# Refining a minibinder against a bacterial YdhG-like protein

The target is a bacterial YdhG-like domain-containing protein: MAKTDFKSVDEYQDTFQGEKKERLQAIRQTIREAAPDAEEVISYQIPAYKHFGFLIYYSAAKNHISLSYPYSAALLAEFKTELSKYKMSKSALQLPDKEPLPLDLIKRIVQYRMKENELAAASKPSKK

The starting design is a 63-residue minibinder: SLERIIRIVRRAFEIARRFIERLLRIVREEDADDDIHDAVLDLMVLNQERPELFEEFVRRHNQ

In silico complex, binder last:
């Protein structure tokens, strides 16, 4: 039986093979390099990253990898031209398996998300 | 009481979380269409966003 109760991103990625696995590894490395202070976790049984709250998720679908978050309007405006190349659901940026990975775009989105979370945390009252 | 309501709301989010995790497993095991897979991801994002907003409300109320 295929494993479906993951405790780590390593376990999640080990259930894939070939080019899909290589693409998941490249995305993982890109996120970890862009967000070295983020915690890598499994959430909803898919890879996720935390930095003052949840940062971003990714997961493999049949013919693409989704990079998911409830992206802000400001983020979507910042990357509008580059995002126009990809299909998006309400929250999932679809990275088709048959297209080269936009690793630089992923890096810049993650860096933007890091700053969004840091700014939001800085504006919250401290616990007394 | 407000504390009981808070606990009930947190429990509801936990139940929804487990259901969405099950949906993500099913769509992967069934090799579901990409649009169906991403619709489940949209549910996941909603169930992440709502608890975060709720916990922010709780923190402000306790100040």
């Amino acid at each position: 039986m295929a494993k479906t109760d993951f405790k780590s991103v390593d376990e999640y990625q080990d259930t894939f093979q070939g080019e899909k696995k290589e693409r998941l590894q490249a995305i993982r490395q890109t996120i970890r390099e862009a967000a070295p202070d983020a915690e890598e976790v499994i959430s909803y049984q898919i890879p996720a990253y935390k930095h003052f709250g949840f940062l971003i998720y990714y997961s493999a679908a049949k013919n693409h990898i989704s990079l998911s978050y409830p992206y802000s309007a400001a983020l979507l405006a910042e990357f509008k031209t580059e995002l126009s190349k990809y299909k998006m659901s309400k929250s999932a940026l679809q990275l088709p398996d048959k297209e080269p990975l936009p690793l630089d775009l992923i890096k810049r989105i993650v860096q933007y998300r890091m700053k969004e979370n840091e700014l939001a945390a800085a504006s919250k009252p401290s616990k007394k | 009481s407000l504390e009981r309501i808070i606990r009930i709301v947190r429990r509801a989010f936990e139940i929804a979380r487990r259901f969405i995790e099950r949906l993500l497993r099913i769509v992967r095991e069934e090799d579901a269409d990409d649009d169906i897979h991403d619709a489940v991801l949209d549910l996941m994002v909603l169930n992440q966003e709502r608890p975060e907003l709720f916990e922010e409300f709780v923190r402000r109320h306790n100040q």

The site is a set of strands bordered by loops and a helix. The binder's first helix lays Arg17, Ile20 and Glu21 against target Tyr44 and extends Arg28 to target Thr15 and Phe16. Its second helix presents Asp34, Asp35, Asp38 and Asp42 to a polar patch around target His64, Lys87 and Ser91, while binder Met44 meets target Tyr44, Ile46 and Tyr57.

All structures and outcomes here are computed predictions, not measurements. Each candidate is built on the best design so far, the current lead, and compared with it.

1. When Ala32 to Asn is introduced, the predicted complex is tighter. Ala32, in the binder's loop, only grazes target Lys62, and Asn32 has no lasting contact, so the benefit is probably indirect. Binder Leu24 now meets target Ile46 and binder His37 settles against target Ser59 and Ala60, while binder Asp34 gives up hydrogen bonds to target Lys62 and Asn63. This candidate becomes the current lead.

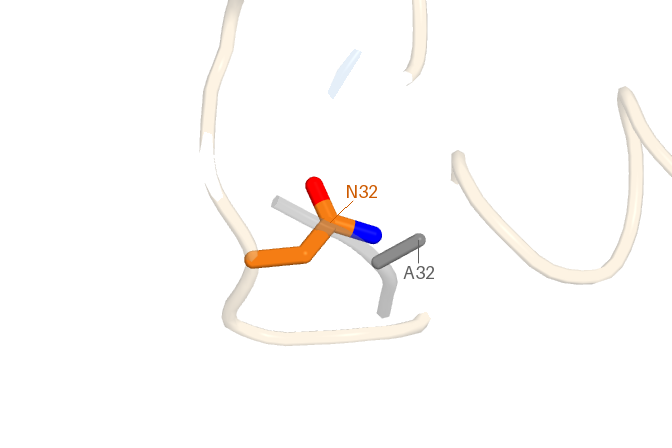
Ala32 to Asn, with the old side chain gray and the new one orange; target residues, blue in close-ups, are too distant to appear here. Dashes in these pictures mark polar contacts in a single prediction; the discussion ignores those that don't recur across predictions.

2. The Arg17 to Lys variant's predicted binding parallels that of the current lead. Lysine still lies against target Tyr44 but drops the hydrogen bond to target Ser43, while binder Gln48 gains one to target Tyr44. The bond to Ser43 appears dispensable. The lead keeps Arg17.

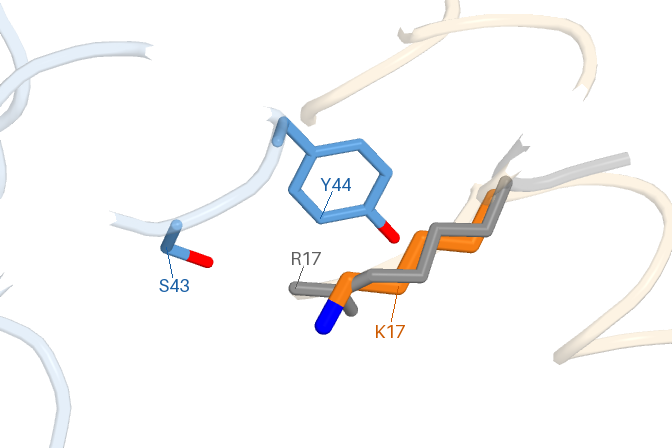
Arg17 to Lys beside target Ser43 and Tyr44.

3. The variant combining Arg25 to Gln and Arg28 to Lys is modelled as a severely compromised binder. Gln25 loses arginine's hydrogen bond to the backbone of target Lys3. Lys28 stays against target Phe16 but no longer bonds to target Thr15. Either loss could matter, and neither mutation is kept.

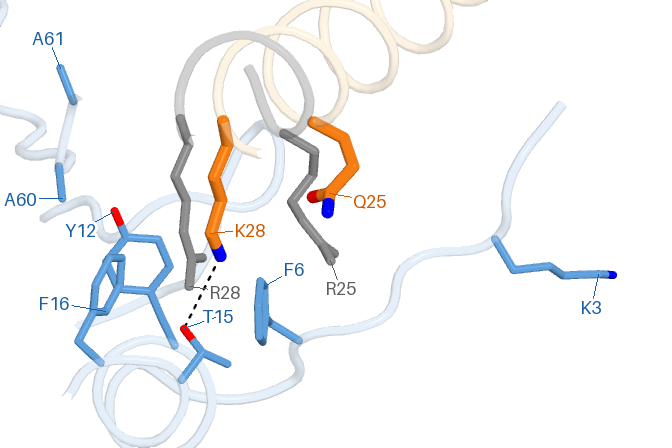
Arg25 to Gln and Arg28 to Lys near target Lys3, Thr15 and Phe16.

4. Upon mutation of Asp31 to Gly and Arg60 to Val, the complex is predicted to form less readily. Binder position 31 only brushes target Lys62 before and after, and position 60 has no stable contact, so direct contacts do not explain the decline. Glycine may make the loop too flexible.

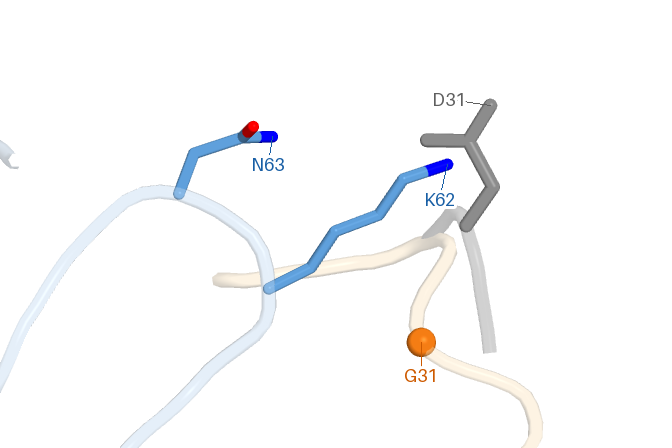
Asp31 to Gly near target Lys62 and Asn63.

5. In the Asp38 to Val variant, the binder's predicted hold is far weaker. Asp38 hydrogen-bonds to target His64, Ser66 and Gln94 and rests on target Ala92. With valine, the binder cannot be placed reliably. A nonpolar side chain probably leaves this polar cluster without the partner it needs.

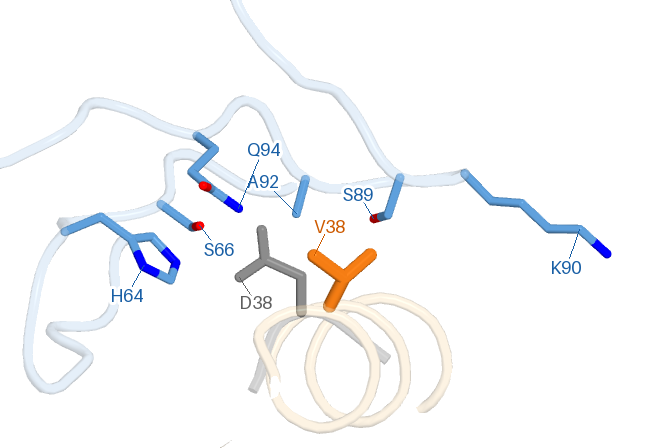
Asp38 to Val, laid onto the earlier pose, with target His64, Ser66 and Gln94.

6. As a result of Arg60 to Val alone, predicted affinity is neither gained nor lost. Neither residue engages the target from this end of the second helix. That points to Gly31, alone or in combination, as the liability in candidate 4. The current lead stands.

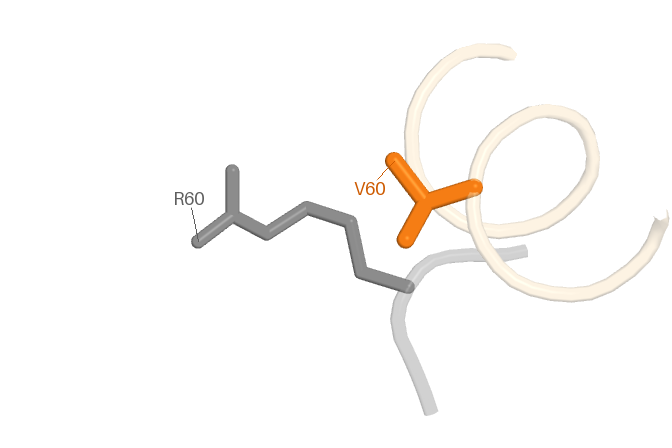
Arg60 to Val, with the old binder laid onto the new pose and no target residue nearby.

7. When Asp35 to Leu and Val45 to Ile are introduced, the modelled complex is much weaker. Leucine cannot keep the salt bridge to target Lys87. The bulkier Ile45 stays on target Pro70 but trades target Ser91 for Tyr57, and binder Asp38 loses its bond to target His64. Lost charge pairing, a displaced second helix or both could be responsible.

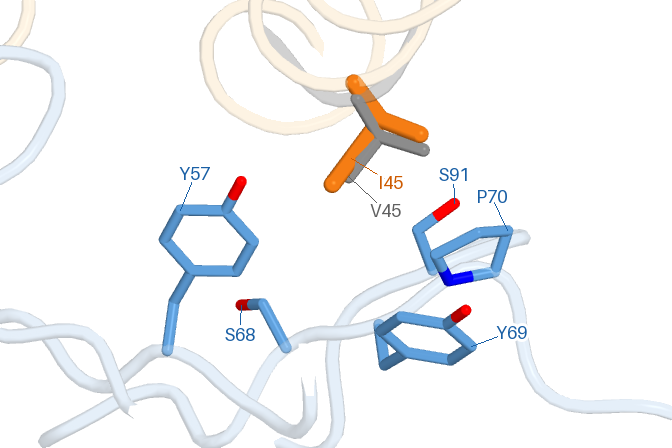
Val45 to Ile among target Tyr57, Pro70 and Ser91.

8. The Arg28 to Lys variant's predicted binding falls far short of the current lead's. Lysine touches target Phe16 and bonds to the side chain of target Thr15, but loses the bond to its backbone. Positive charge seems insufficient without arginine's broad, hydrogen-donating guanidinium group. This mutation alone could account for candidate 3.

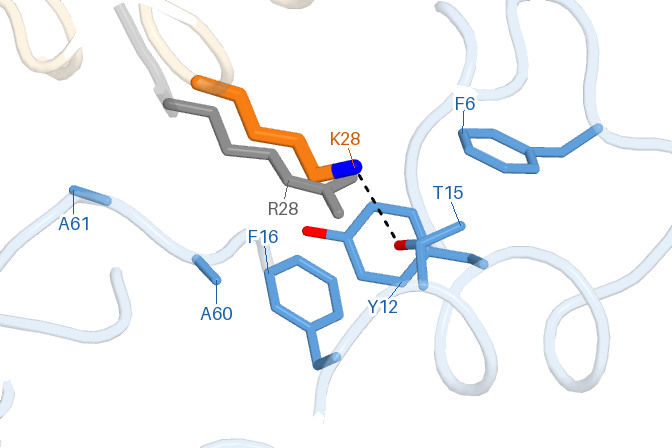
Arg28 to Lys beside target Thr15 and Phe16.

9. The variant carrying Glu29 to His and His37 to Met is predicted to be a much poorer binder. His29 skims target Lys62, where glutamate had no regular partner. His37 bonds to target Ser59 and nestles against target Ala60, Ala61 and His64, whereas methionine makes only glancing contacts. Binder Asp35 also loses its salt bridge, suggesting that the pair unsettles the second helix.

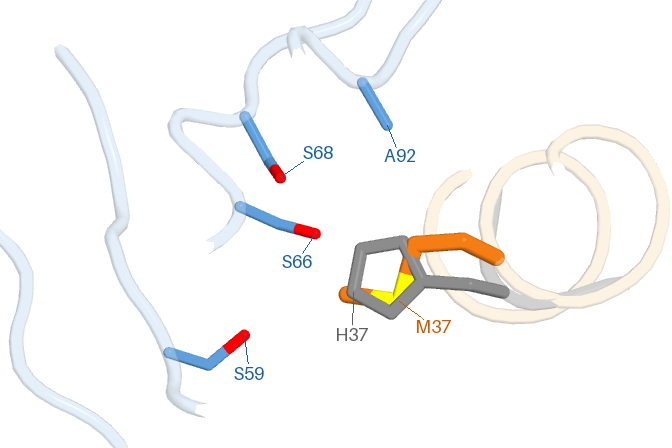
His37 to Met, with the old binder laid onto the new pose, near target Ser59, Ser66 and Ala92.

10. Upon mutation of Arg28 to Asn and Asp38 to Asn, the complex is expected to form less readily. The shorter Asn28 leaves target Thr15 and Phe16 for target Ala60, Ala61 and the Lys62 backbone. Asn38 still bonds to target Gln94, but not to His64 or Ser66. An amide seems an incomplete substitute for the carboxylate, though the two effects cannot be separated.

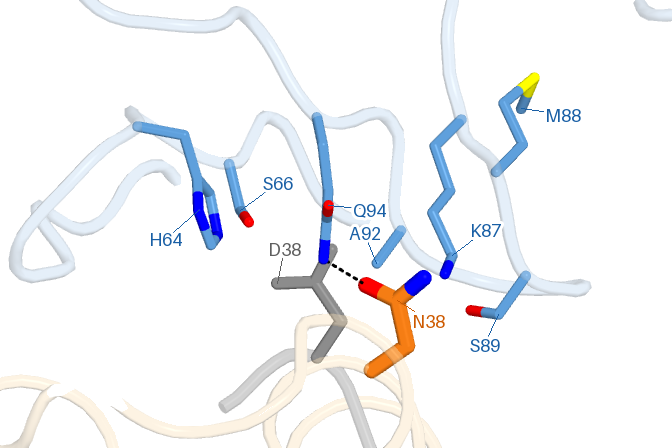
Asp38 to Asn among target His64, Ser66, Ser89 and Gln94.

11. In the variant with Ile20 to Val and Pro51 to Thr, the binder's predicted hold is stronger. The smaller Val20 still rests on target Tyr44, to which binder Gln48 gains a hydrogen bond. Position 51 has no persistent contact either way. Valine may give the tyrosine room, or removing proline may relax the second helix. Both mutations enter the current lead.

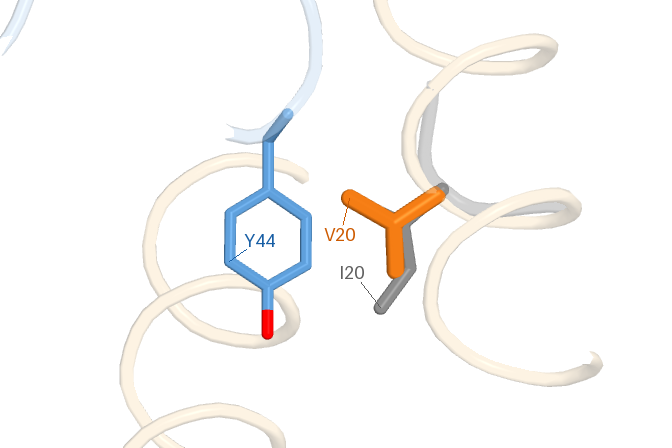
Ile20 to Val beside target Tyr44.

12. As a result of Asp42 to Tyr and Gln48 to Ser, predicted affinity falls. Tyr42 still leans on target Lys90 but forfeits aspartate's hydrogen bonds along the target loop from Ser89 to Ser91. Ser48 keeps a backbone bond to target Tyr44, yet loses the side-chain bond and no longer reaches target Phe54. Both changes plausibly loosen the fit.

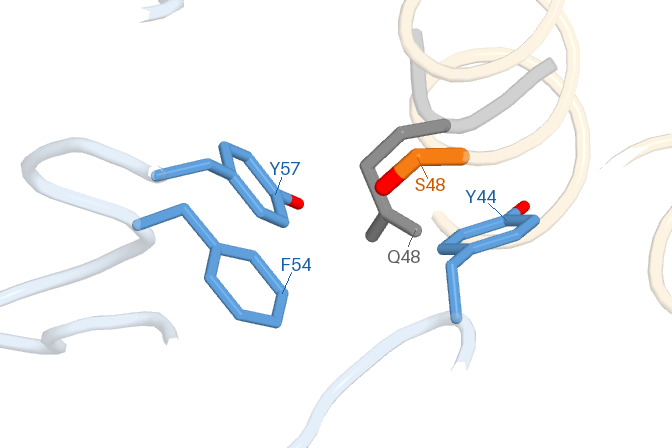
Gln48 to Ser near target Tyr44, Phe54 and Tyr57.

13. When Arg17 to Gly and Glu21 to Lys are introduced, the computed complex is far weaker. Gly17 loses the bond to target Ser43 and scarcely reaches target Tyr44, while Lys21 leaves that ring and retains only target Gln45. Uncovering the tyrosine is a likely cost, and glycine may also destabilize the first helix.

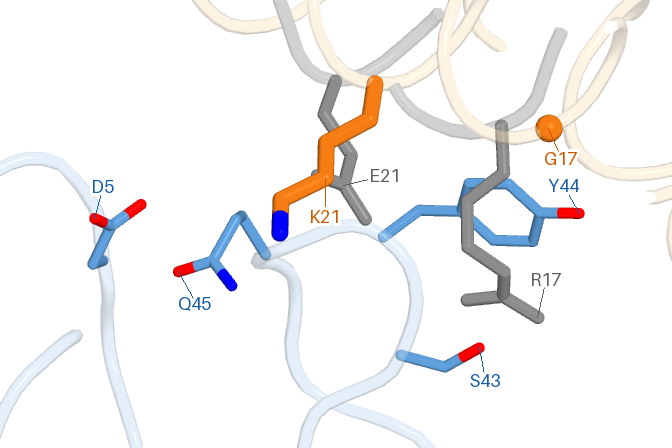
Arg17 to Gly and Glu21 to Lys near target Ser43, Tyr44 and Gln45.

14. The Arg28 to Glu variant greatly underperforms the current lead in predicted binding. Glutamate loses target Thr15 and Phe16 and merely brushes target Ala60. Binder Leu24 and His37 also part from target Ile46 and Ser59, respectively. A shorter, acidic side chain cannot donate arginine's hydrogen bonds, and the disruption appears to spread.

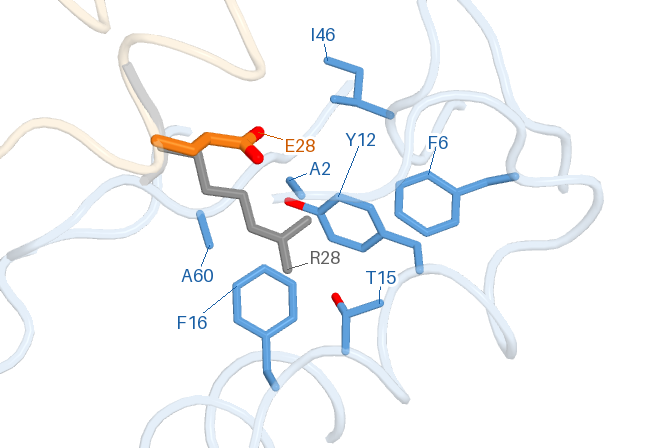
Arg28 to Glu near target Thr15, Phe16 and Ala60.

15. The Met44 to Tyr variant is modelled as a badly compromised binder. Binder Met44 fits among target Tyr44, Ile46 and Tyr57, and its replacement yields no trustworthy arrangement of the complex. This hydrophobic recess probably accommodates a flexible chain more easily than a broad, rigid ring.

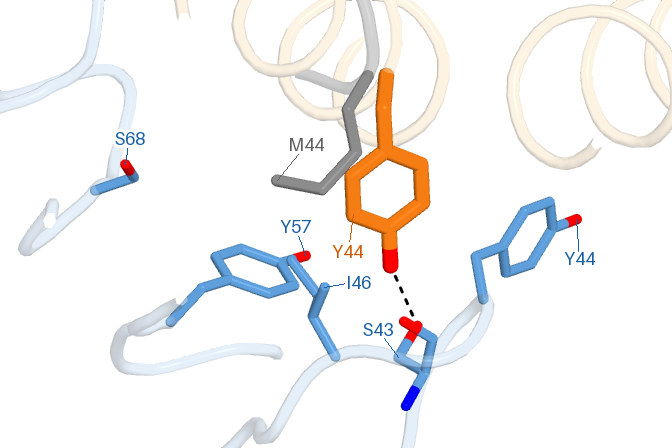
Binder Met44 to Tyr with target Tyr44, Ile46 and Tyr57.

16. Upon mutation of Leu24 to Met and Arg28 to Ala, the complex is predicted to form far less readily. Met24 preserves the contact with target Ile46, but Ala28 reaches neither target Thr15 nor Phe16, and binder His37 loses target Ser59. Earlier results make the missing arginine the likelier cause, although Met24 is not tested alone.

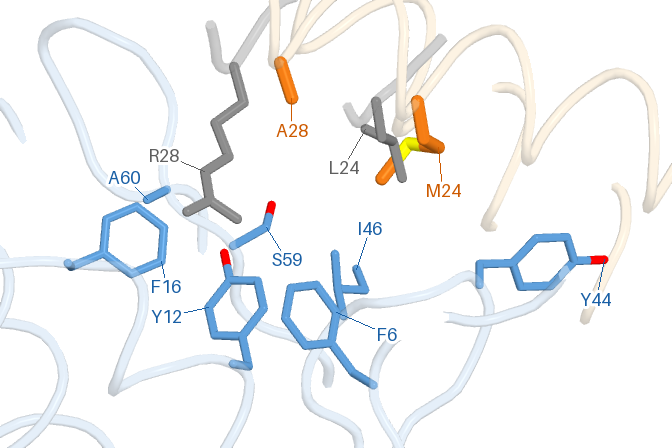
Leu24 to Met and Arg28 to Ala near target Phe16, Ile46 and Ser59.

17. In the variant with Arg17 to Leu and Arg25 to Ala, the predicted hold is essentially unchanged. Leu17 covers target Tyr44 without bonding to target Ser43, and Ala25 largely withdraws from target Thr4. Binder Arg28 swaps its bond to target Thr15 for one to the target Lys3 backbone. As with lysine, covering the ring seems sufficient at position 17. The current lead stays.

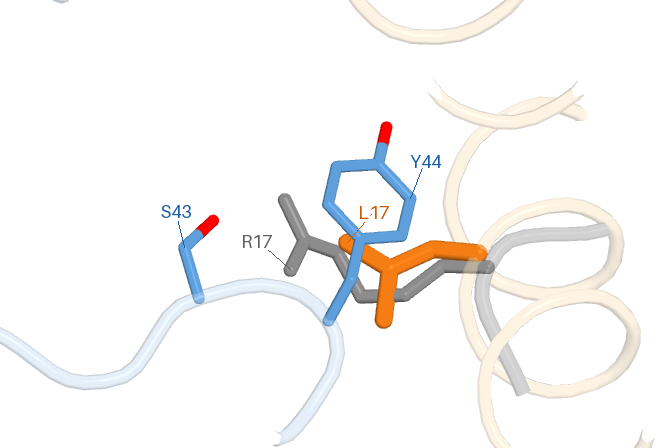
Arg17 to Leu beside target Ser43 and Tyr44.

18. As a result of Arg25 to Gln and His37 to Phe, computed affinity drops. Gln25 retains only a faint contact with target Thr4. Phe37 sits against target Ser59, Ala60 and Ala61 but cannot make histidine's hydrogen bond to the serine. Since position 25 tolerates alanine in candidate 17, losing the polar ring is the more plausible cause.

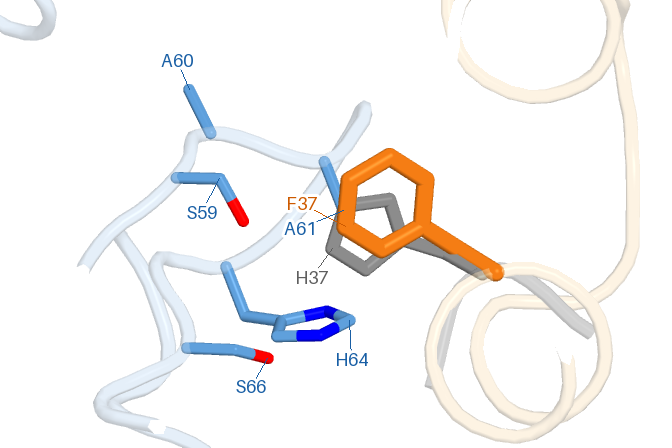
His37 to Phe among target Ser59, Ala60 and Ala61.

19. When Arg50 to Ala and Leu53 to Ala are introduced, the predicted complex is tighter. Neither position in the second helix holds the target before or after. Elsewhere, binder Arg28 regains its bond to the target Thr15 backbone, and binder His37 its contact with target Ala60. Alanine's preference for helices may help, but direct contacts offer no explanation. Both mutations are kept.

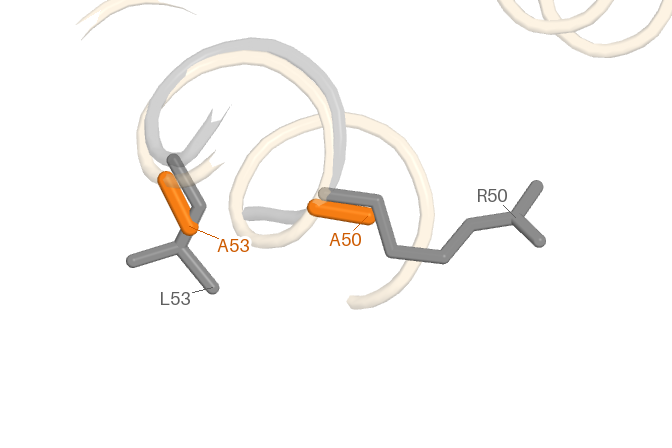
Arg50 to Ala and Leu53 to Ala, with no target residue close enough to draw.

Candidate 19 is the best design overall, carrying Ile20 to Val, Ala32 to Asn, Arg50 to Ala, Pro51 to Thr and Leu53 to Ala. Its interface is modelled with confidence, and its predicted binding is far better than the starting design's.

Its sequence is: SLERIIRIVRRAFEIARRFVERLLRIVREEDNDDDIHDAVLDLMVLNQEATEAFEEFVRRHNQ

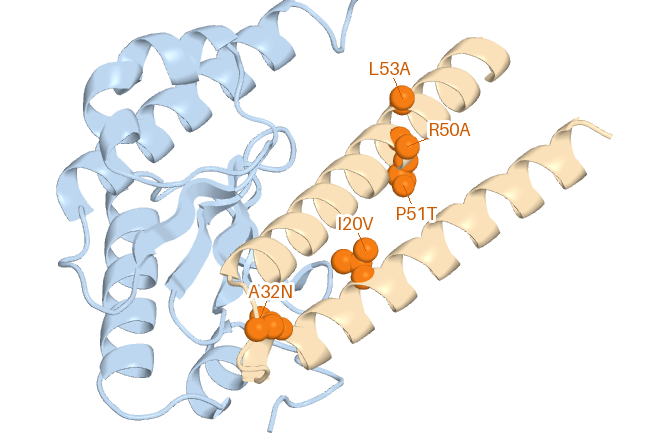
The final complex, with the target pale blue, the binder pale orange and side chains that differ from the start as orange spheres.

On the binder's first helix, the predictions favor arginine at position 28, reaching target Thr15 and Phe16; even lysine is a poor substitute. They also favor keeping target Tyr44 covered with binder Val20, Glu21 and a substantial side chain at 17, where arginine, lysine and leucine all serve.

On the second helix, they favor polar residues facing the polar patch: His37 for target Ser59, Asp38 for target His64, Ser66 and Gln94, Asp35 for target Lys87, and Asp42 for the target loop around Ser91. Further along, flexible Met44, compact Val45 and long, polar Gln48 suit the target's aromatic surface. Of these second-helix positions, only 38 and 44 are tested singly, so the other preferences are less certain.

The predictions disfavor replacing these polar contacts with hydrophobic ones or putting tyrosine at binder position 44, and both candidates that introduce glycine fare worse. The gains come with changes at the edge of the interface or away from it, which leave its central side chains in place.